The target is a cupin domain-containing protein from Alicyclobacillus.

Target sequence: MEVQRDTPERHHAKHTHPTHEILLIVSGSITFHLGEDDYVCTSGDRLYLLVNTLHASIAGEKGCLYVISIK

Starting nanobody (VHH), with each chain numbered sequentially: QVQLVESGGGLVQAGGSLRLSCAASGSISDIVLYGWYRQAPGKQRDFLAVIFDNGDTDYADSVKGRFTISRDNAKNTAYLQMNSLKVEDTAVYYCAALLLSDLGRLYWGQGTQVTVSS

Predicted structure:
Amino acid sequence: MEVQRDTPERHHAKHTHPTHEILLIVSGSITFHLGEDDYVCTSGDRLYLLVNTLHASIAGEKGCLYVISIK
Amino acid sequence: QVQLVESGGGLVQAGGSLRLSCAASGSISDIVLYGWYRQAPGKQRDFLAVIFDNGDTDYADSVKGRFTISRDNAKNTAYLQMNSLKVEDTAVYYCAALLLSDLGRLYWGQGTQVTVSS
Repeated sequence: MEVQRDTPERHHAKHTHPTHEILLIVSGSITFHLGEDDYVCTSGDRLYLLVNTLHASIAGEKGCLYVISIK
Repeated sequence: QVQLVESGGGLVQAGGSLRLSCAASGSISDIVLYGWYRQAPGKQRDFLAVIFDNGDTDYADSVKGRFTISRDNAKNTAYLQMNSLKVEDTAVYYCAALLLSDLGRLYWGQGTQVTVSS
């Protein structure tokens, strides 16, 4: 389990992970860009990232606090 | 199954204080975090505070210095101490928990009403 704190509008460039990940949004917002789709996540939302999924993200105006779990 | 039950809500005058409790029961694993949220009528649910199992905390800017989250792991209970209450703090207050046995899901309580009068 890892806790991630993104500052307002923080950008994470496209990358992959060799593991499945579950992201749970605790506060703020973050938009994930997966393939050709965008997923806007806010408090209480979760996002399941399959192994080797290319994704990027940008935090909202208030930043984002989220928990990353490896499965 | 896990249940969260909030208590300690009620009517309070502006400038007053309340302490909310969130008791977890059922098939409890270790609780990784508790969170407090609130929702006023016609508004989205707002984050207030979180406390992790290592004691780390975080607060929304709107409540820093006024609200304090804490936890008692022996009782599987979280608390929200709310001081210097304002009419704007009127809302239903919800507790949430993340269990080590189910890291992909927040468990939510049913909420407790807090009403702050001028």

All structures and binding outcomes described here are computed, not measured.

The first trial makes the mutation L98N in the binder's CDR3, and predicted binding is unchanged. Leucine rests against target L24, and the polar asparagine does too, which suggests that this contact does not need a hydrophobic side chain. The starting design remains the running best.

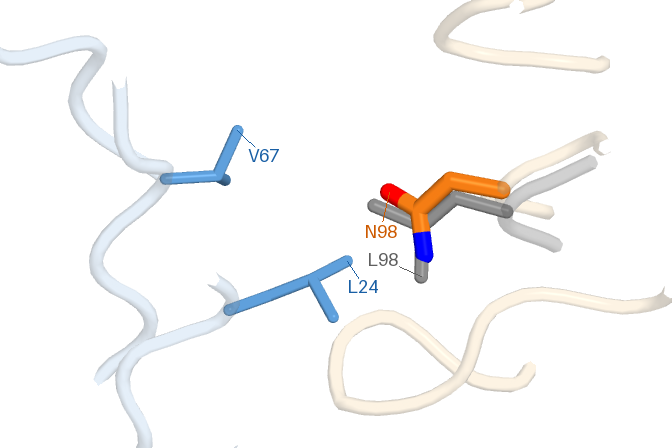
L98N is shown with the old side chain in gray, the new one in orange, and target L24 and V67 in blue. Here and below, any dashes link polar atoms that lie close in one sampled model; the text follows the consensus of the predictions, so the two can differ.

L98Y, at the same position, leaves predicted affinity about level. Tyrosine still meets target L24. Elsewhere, binder R45 gains a hydrogen bond to the backbone of target S43 and binder L106 reaches target G44, while binder L103 loses its packing against target S69. These shifts bring no net benefit, so L98 stays.

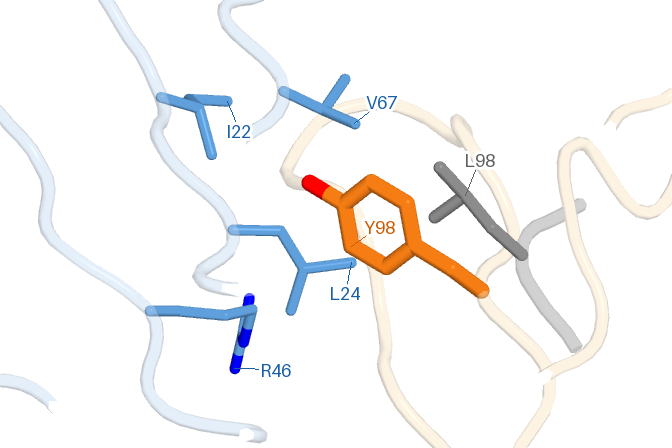
L98Y with target I22, L24, R46 and V67.

In CDR2, F52I reduces predicted binding. The phenylalanine ring lies against target V3, but with isoleucine the binder cannot be placed reliably, so there are no new contacts to compare. Both side chains are hydrophobic, so the ring's reach or flat shape may be what matters. F52 is kept.

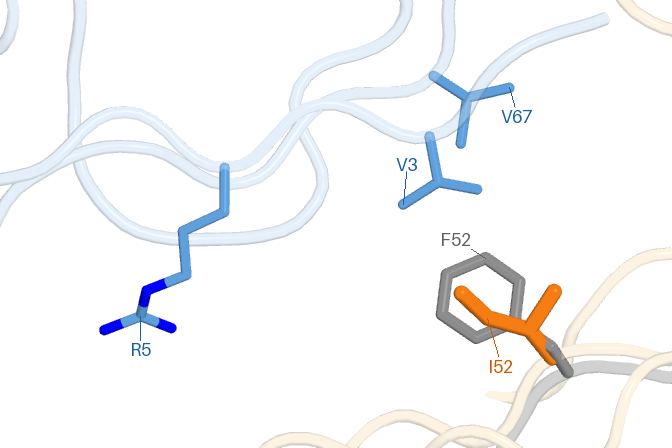
F52I beside target V3, R5 and V67.

Back in CDR3, L98W makes no real difference to predicted binding. Tryptophan touches target L24 as leucine does, and binder L106 picks up target G44. With asparagine, tyrosine and tryptophan all matching leucine, position 98 appears tolerant of both polarity and bulk. The running best is still the starting design.

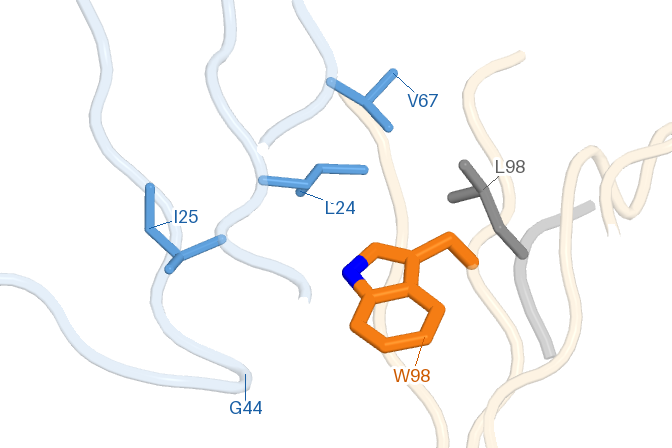
L98W with target L24, I25, G44 and V67.

The CDR2 mutation D58Y gives lower predicted affinity. Aspartate forms a salt bridge with target R5 and touches target L65, whereas the tyrosine variant yields no dependable model of the complex. A neutral ring cannot supply that charge pairing, which is a plausible cause, though its bulk could also contribute. D58 stays.

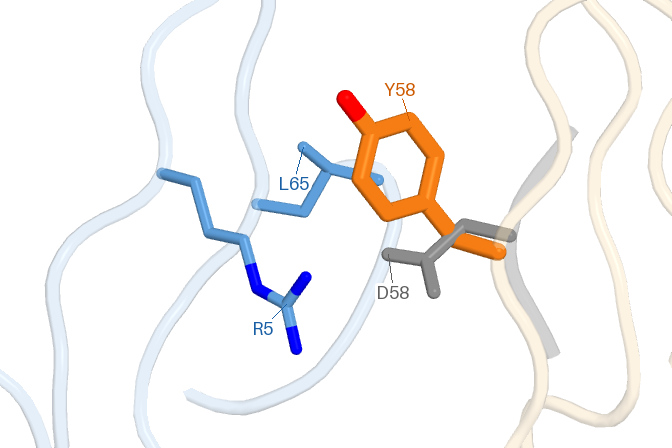
D58Y near target R5 and L65.

With L106Y in CDR3, predicted binding is improved. Leucine contacts only target L24, while tyrosine spreads across target L24, I25 and G44 and hydrogen bonds to the I25 backbone. Binder framework residue R45 also engages, bonding to the backbone of target S43, touching G44 and forming a salt bridge with D45, although binder D58 loses contact with target L65. A ring carrying a hydrogen bond donor seems well suited to this patch, where a hydrophobic side chain lies beside accessible backbone. This design becomes the running best.

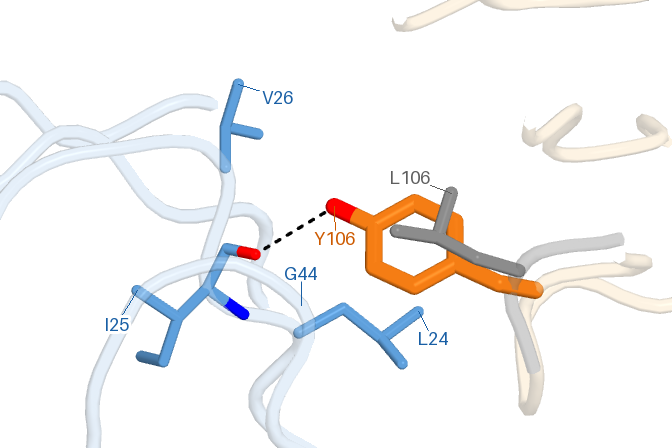
L106Y with target L24, I25, V26 and G44.

The next trial adds G104S, also in CDR3, and predicted affinity is higher. Glycine and serine make the same backbone hydrogen bond to target R46, so the contacts do not explain the gain. One possibility is that serine, being less flexible, steadies the loop while taking up little room. The running best now carries L106Y and G104S.

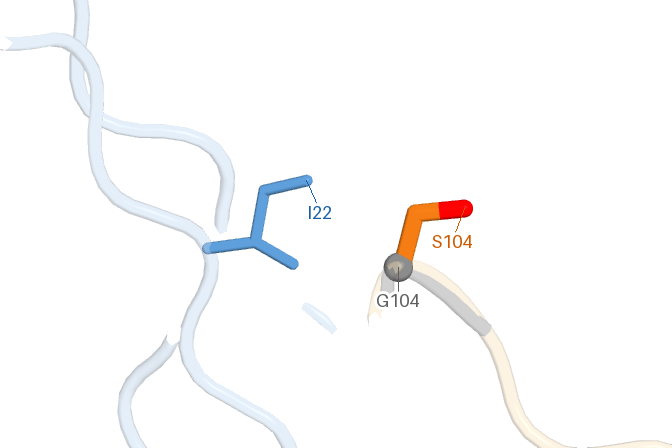
G104S beside target I22.

Y106K sharply reduces predicted binding. Tyrosine provides packing against target L24, I25 and G44 and a bond to the I25 backbone; with lysine, no trustworthy arrangement of the complex emerges. Lysine can donate hydrogen bonds, but its flexible, charged chain is probably a poor substitute for a broad ring on this surface. Y106 is retained.

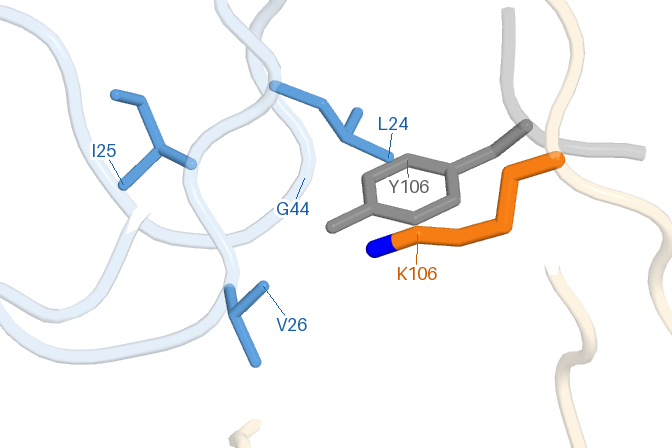
Y106K with target L24, I25, V26 and G44.

After L103D in CDR3, predicted binding is essentially unchanged. In the running best, L103 touches target M1 and S69 and makes a backbone hydrogen bond to S69. Aspartate preserves all of this, adding another hydrogen bond to S69 and a salt bridge with target K71. The cost of stripping water from charged groups may cancel the value of these additions. The mutation is not carried forward.

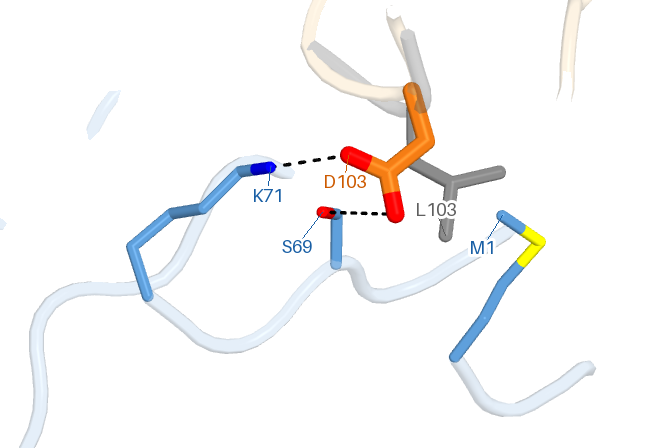
L103D among target M1, S69 and K71.

Predicted affinity is lower with the CDR3 mutation R105N. Arginine only grazes target L24 and R46, while asparagine makes a hydrogen bond to R46. However, the binder's framework loses packing, both from Y37 to target S43 and from R45 to target G44. The new bond may come at the price of a poorer fit elsewhere, and R105 stays.

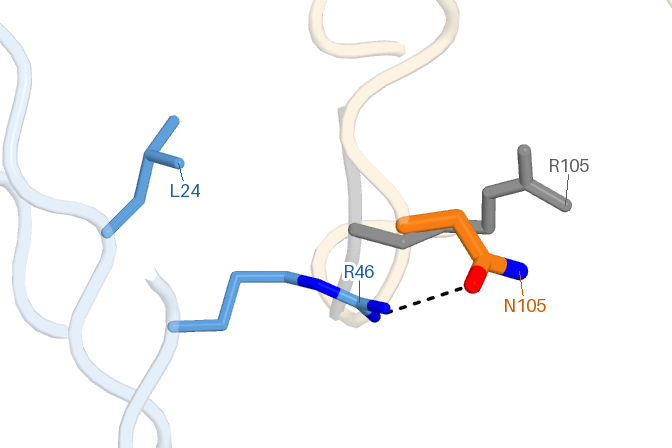
R105N near target L24 and R46.

Returning to CDR2, F52W improves predicted binding. Phenylalanine reaches only target V3, whereas tryptophan spans target V3, L65 and V67. Binder D58 also regains target L65, though binder L103 gives up its packing on target S69. Read alongside F52I, this suggests that these hydrophobic strand residues reward a wide aromatic face. F52W joins L106Y and G104S in the running best.

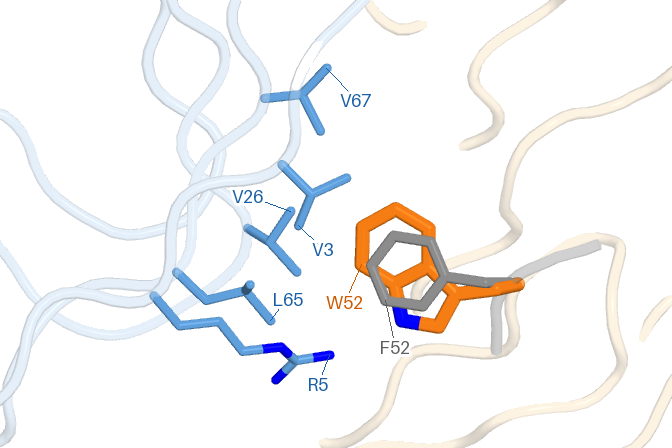
F52W with target V3, R5, V26, L65 and V67.

S104I in CDR3 gives much lower predicted affinity. Isoleucine keeps serine's backbone hydrogen bond to target R46 and adds contact with target I22, and binder L103 again rests on target S69. Yet L103 loses its backbone bond to S69, binder Y106 loses its bond to target I25, and binder R45 leaves target G44. The branched side chain probably pushes the loop out of position, so S104 is kept.

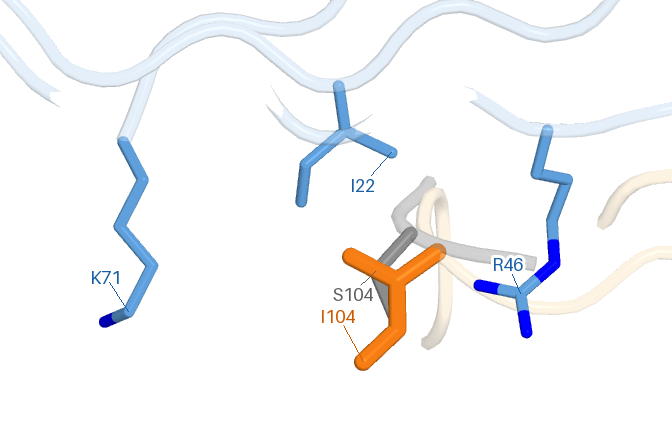
S104I beside target I22, R46 and K71.

Lengthening the CDR2 acid with D58E leaves predicted binding about the same. Glutamate retains the salt bridge to target R5, but neither it nor binder W52 now touches target L65, while binder L98 gains target V67. Together with D58Y, this points to negative charge mattering more than exact length. The running best keeps D58.

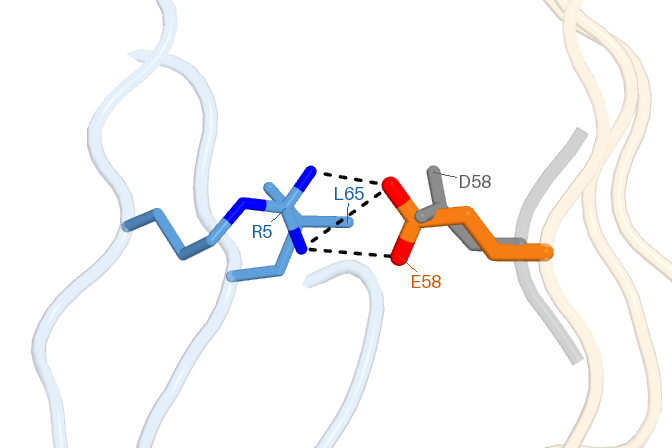
D58E near target R5 and L65.

With S104M, predicted binding is greatly reduced. Methionine holds the backbone bond to target R46 and extends to target I22, Y48 and K71. As with isoleucine, the hydrogen bonds from binder L103 to target S69 and from binder Y106 to target I25 disappear, along with binder R45's packing on target G44. Since a flexible chain does the same damage as a branched one, size is the likely problem. Serine stays.

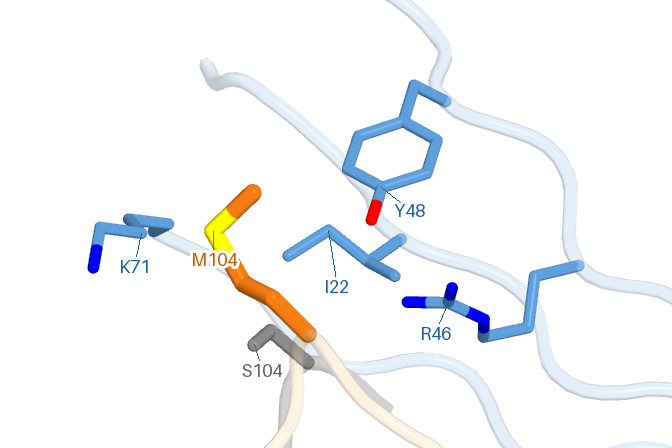
S104M with target I22, R46, Y48 and K71.

One residue along, R105V makes predicted affinity far lower. Arginine only brushes target L24 in the running best, and valine has no stable target contact. Binder L98, L103 and S104 gain packing on target V67, S69 and I22, respectively, but the interactions lost with S104M are lost again. Given R105N as well, arginine may help hold the loop's shape despite hardly meeting the target. It is retained.

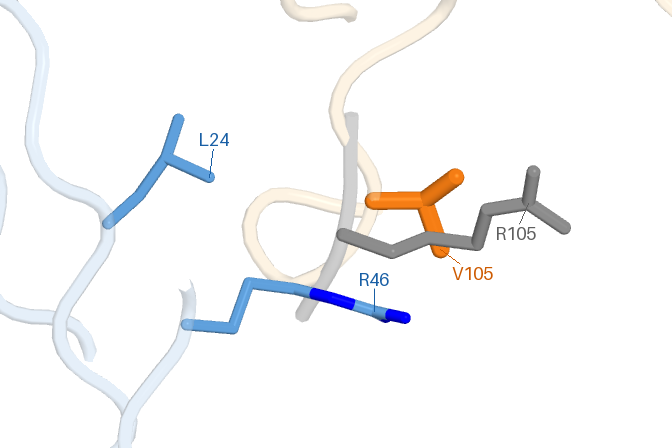
R105V near target L24 and R46.

Y106W leaves predicted affinity roughly where it is. Tryptophan covers target L24, I25 and G44 as tyrosine does, adds V26, and hydrogen bonds to the backbone of target G44 and D45 instead of I25. Binder L98 also gains target V67. Unlike lysine, both residues pair an aromatic surface with a donor, which may be why they serve equally. Y106 remains in the running best.

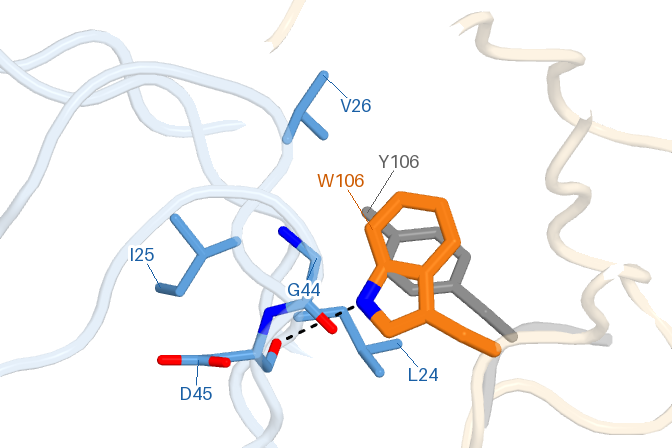
Y106W with target L24, I25, V26, G44 and D45.

In CDR2, V50I strongly reduces predicted binding. Both side chains sit against target V26, but with isoleucine, binder W52 loses target L65 and V67, and binder R45 loses target G44. Binder S104 now meets target I22, and binder R105 comes close to the like-charged target R46. A single extra carbon in a snug site seems enough to shift the binder's whole fit. V50 is kept.

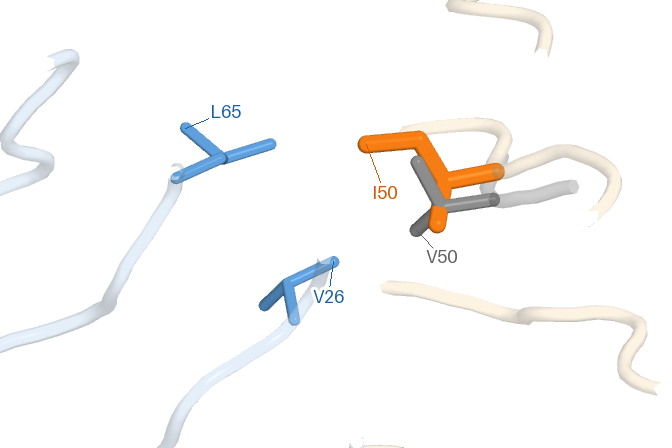
V50I beside target V26 and L65.

The best design overall carries F52W, G104S and L106Y. Its predicted affinity is far higher than that of the starting design, and its interface is modelled with moderate confidence.

Final sequence: QVQLVESGGGLVQAGGSLRLSCAASGSISDIVLYGWYRQAPGKQRDFLAVIWDNGDTDYADSVKGRFTISRDNAKNTAYLQMNSLKVEDTAVYYCAALLLSDLSRYYWGQGTQVTVSS

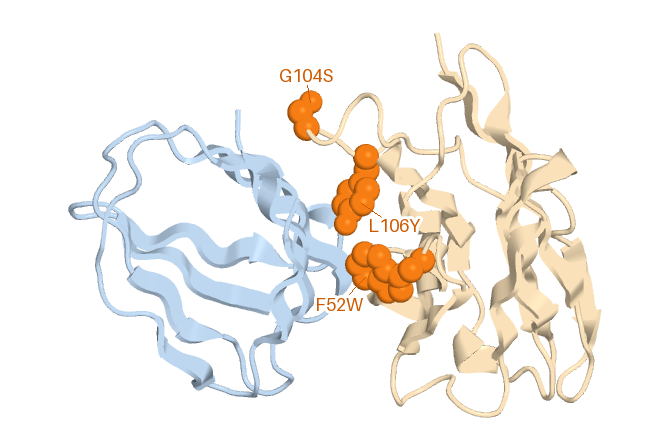
The final complex is shown with the target in pale blue, the binder in pale orange, and the side chains changed by F52W, G104S and L106Y as orange spheres.

Against this target, the predictions favor aromatic side chains on the hydrophobic strand surfaces. Binder position 52 does best with tryptophan, covering target V3, L65 and V67. Position 106 suits tyrosine or tryptophan, which can lie across target L24, I25 and G44 while bonding to nearby backbone. Position 58 favors an acid, either aspartate or glutamate, opposite target R5. The binder's framework completes the modelled interface, with Y37, R45, F47 and W108 around target V26, S27, S43 and G44, although no trial varies these residues.

The predictions also favor a compact valine at binder position 50, a small serine at 104 and arginine at 105, apparently to preserve the overall fit and the CDR3 hydrogen bonds. Positions 98 and 103 accept the substitutions tried without benefiting from them. The changes to avoid are extra bulk at 50 or 104, loss of the ring at 52 or 106, loss of the acid at 58, and replacement of R105. Even when such a mutation adds contacts of its own, predicted binding can fall as interactions elsewhere give way.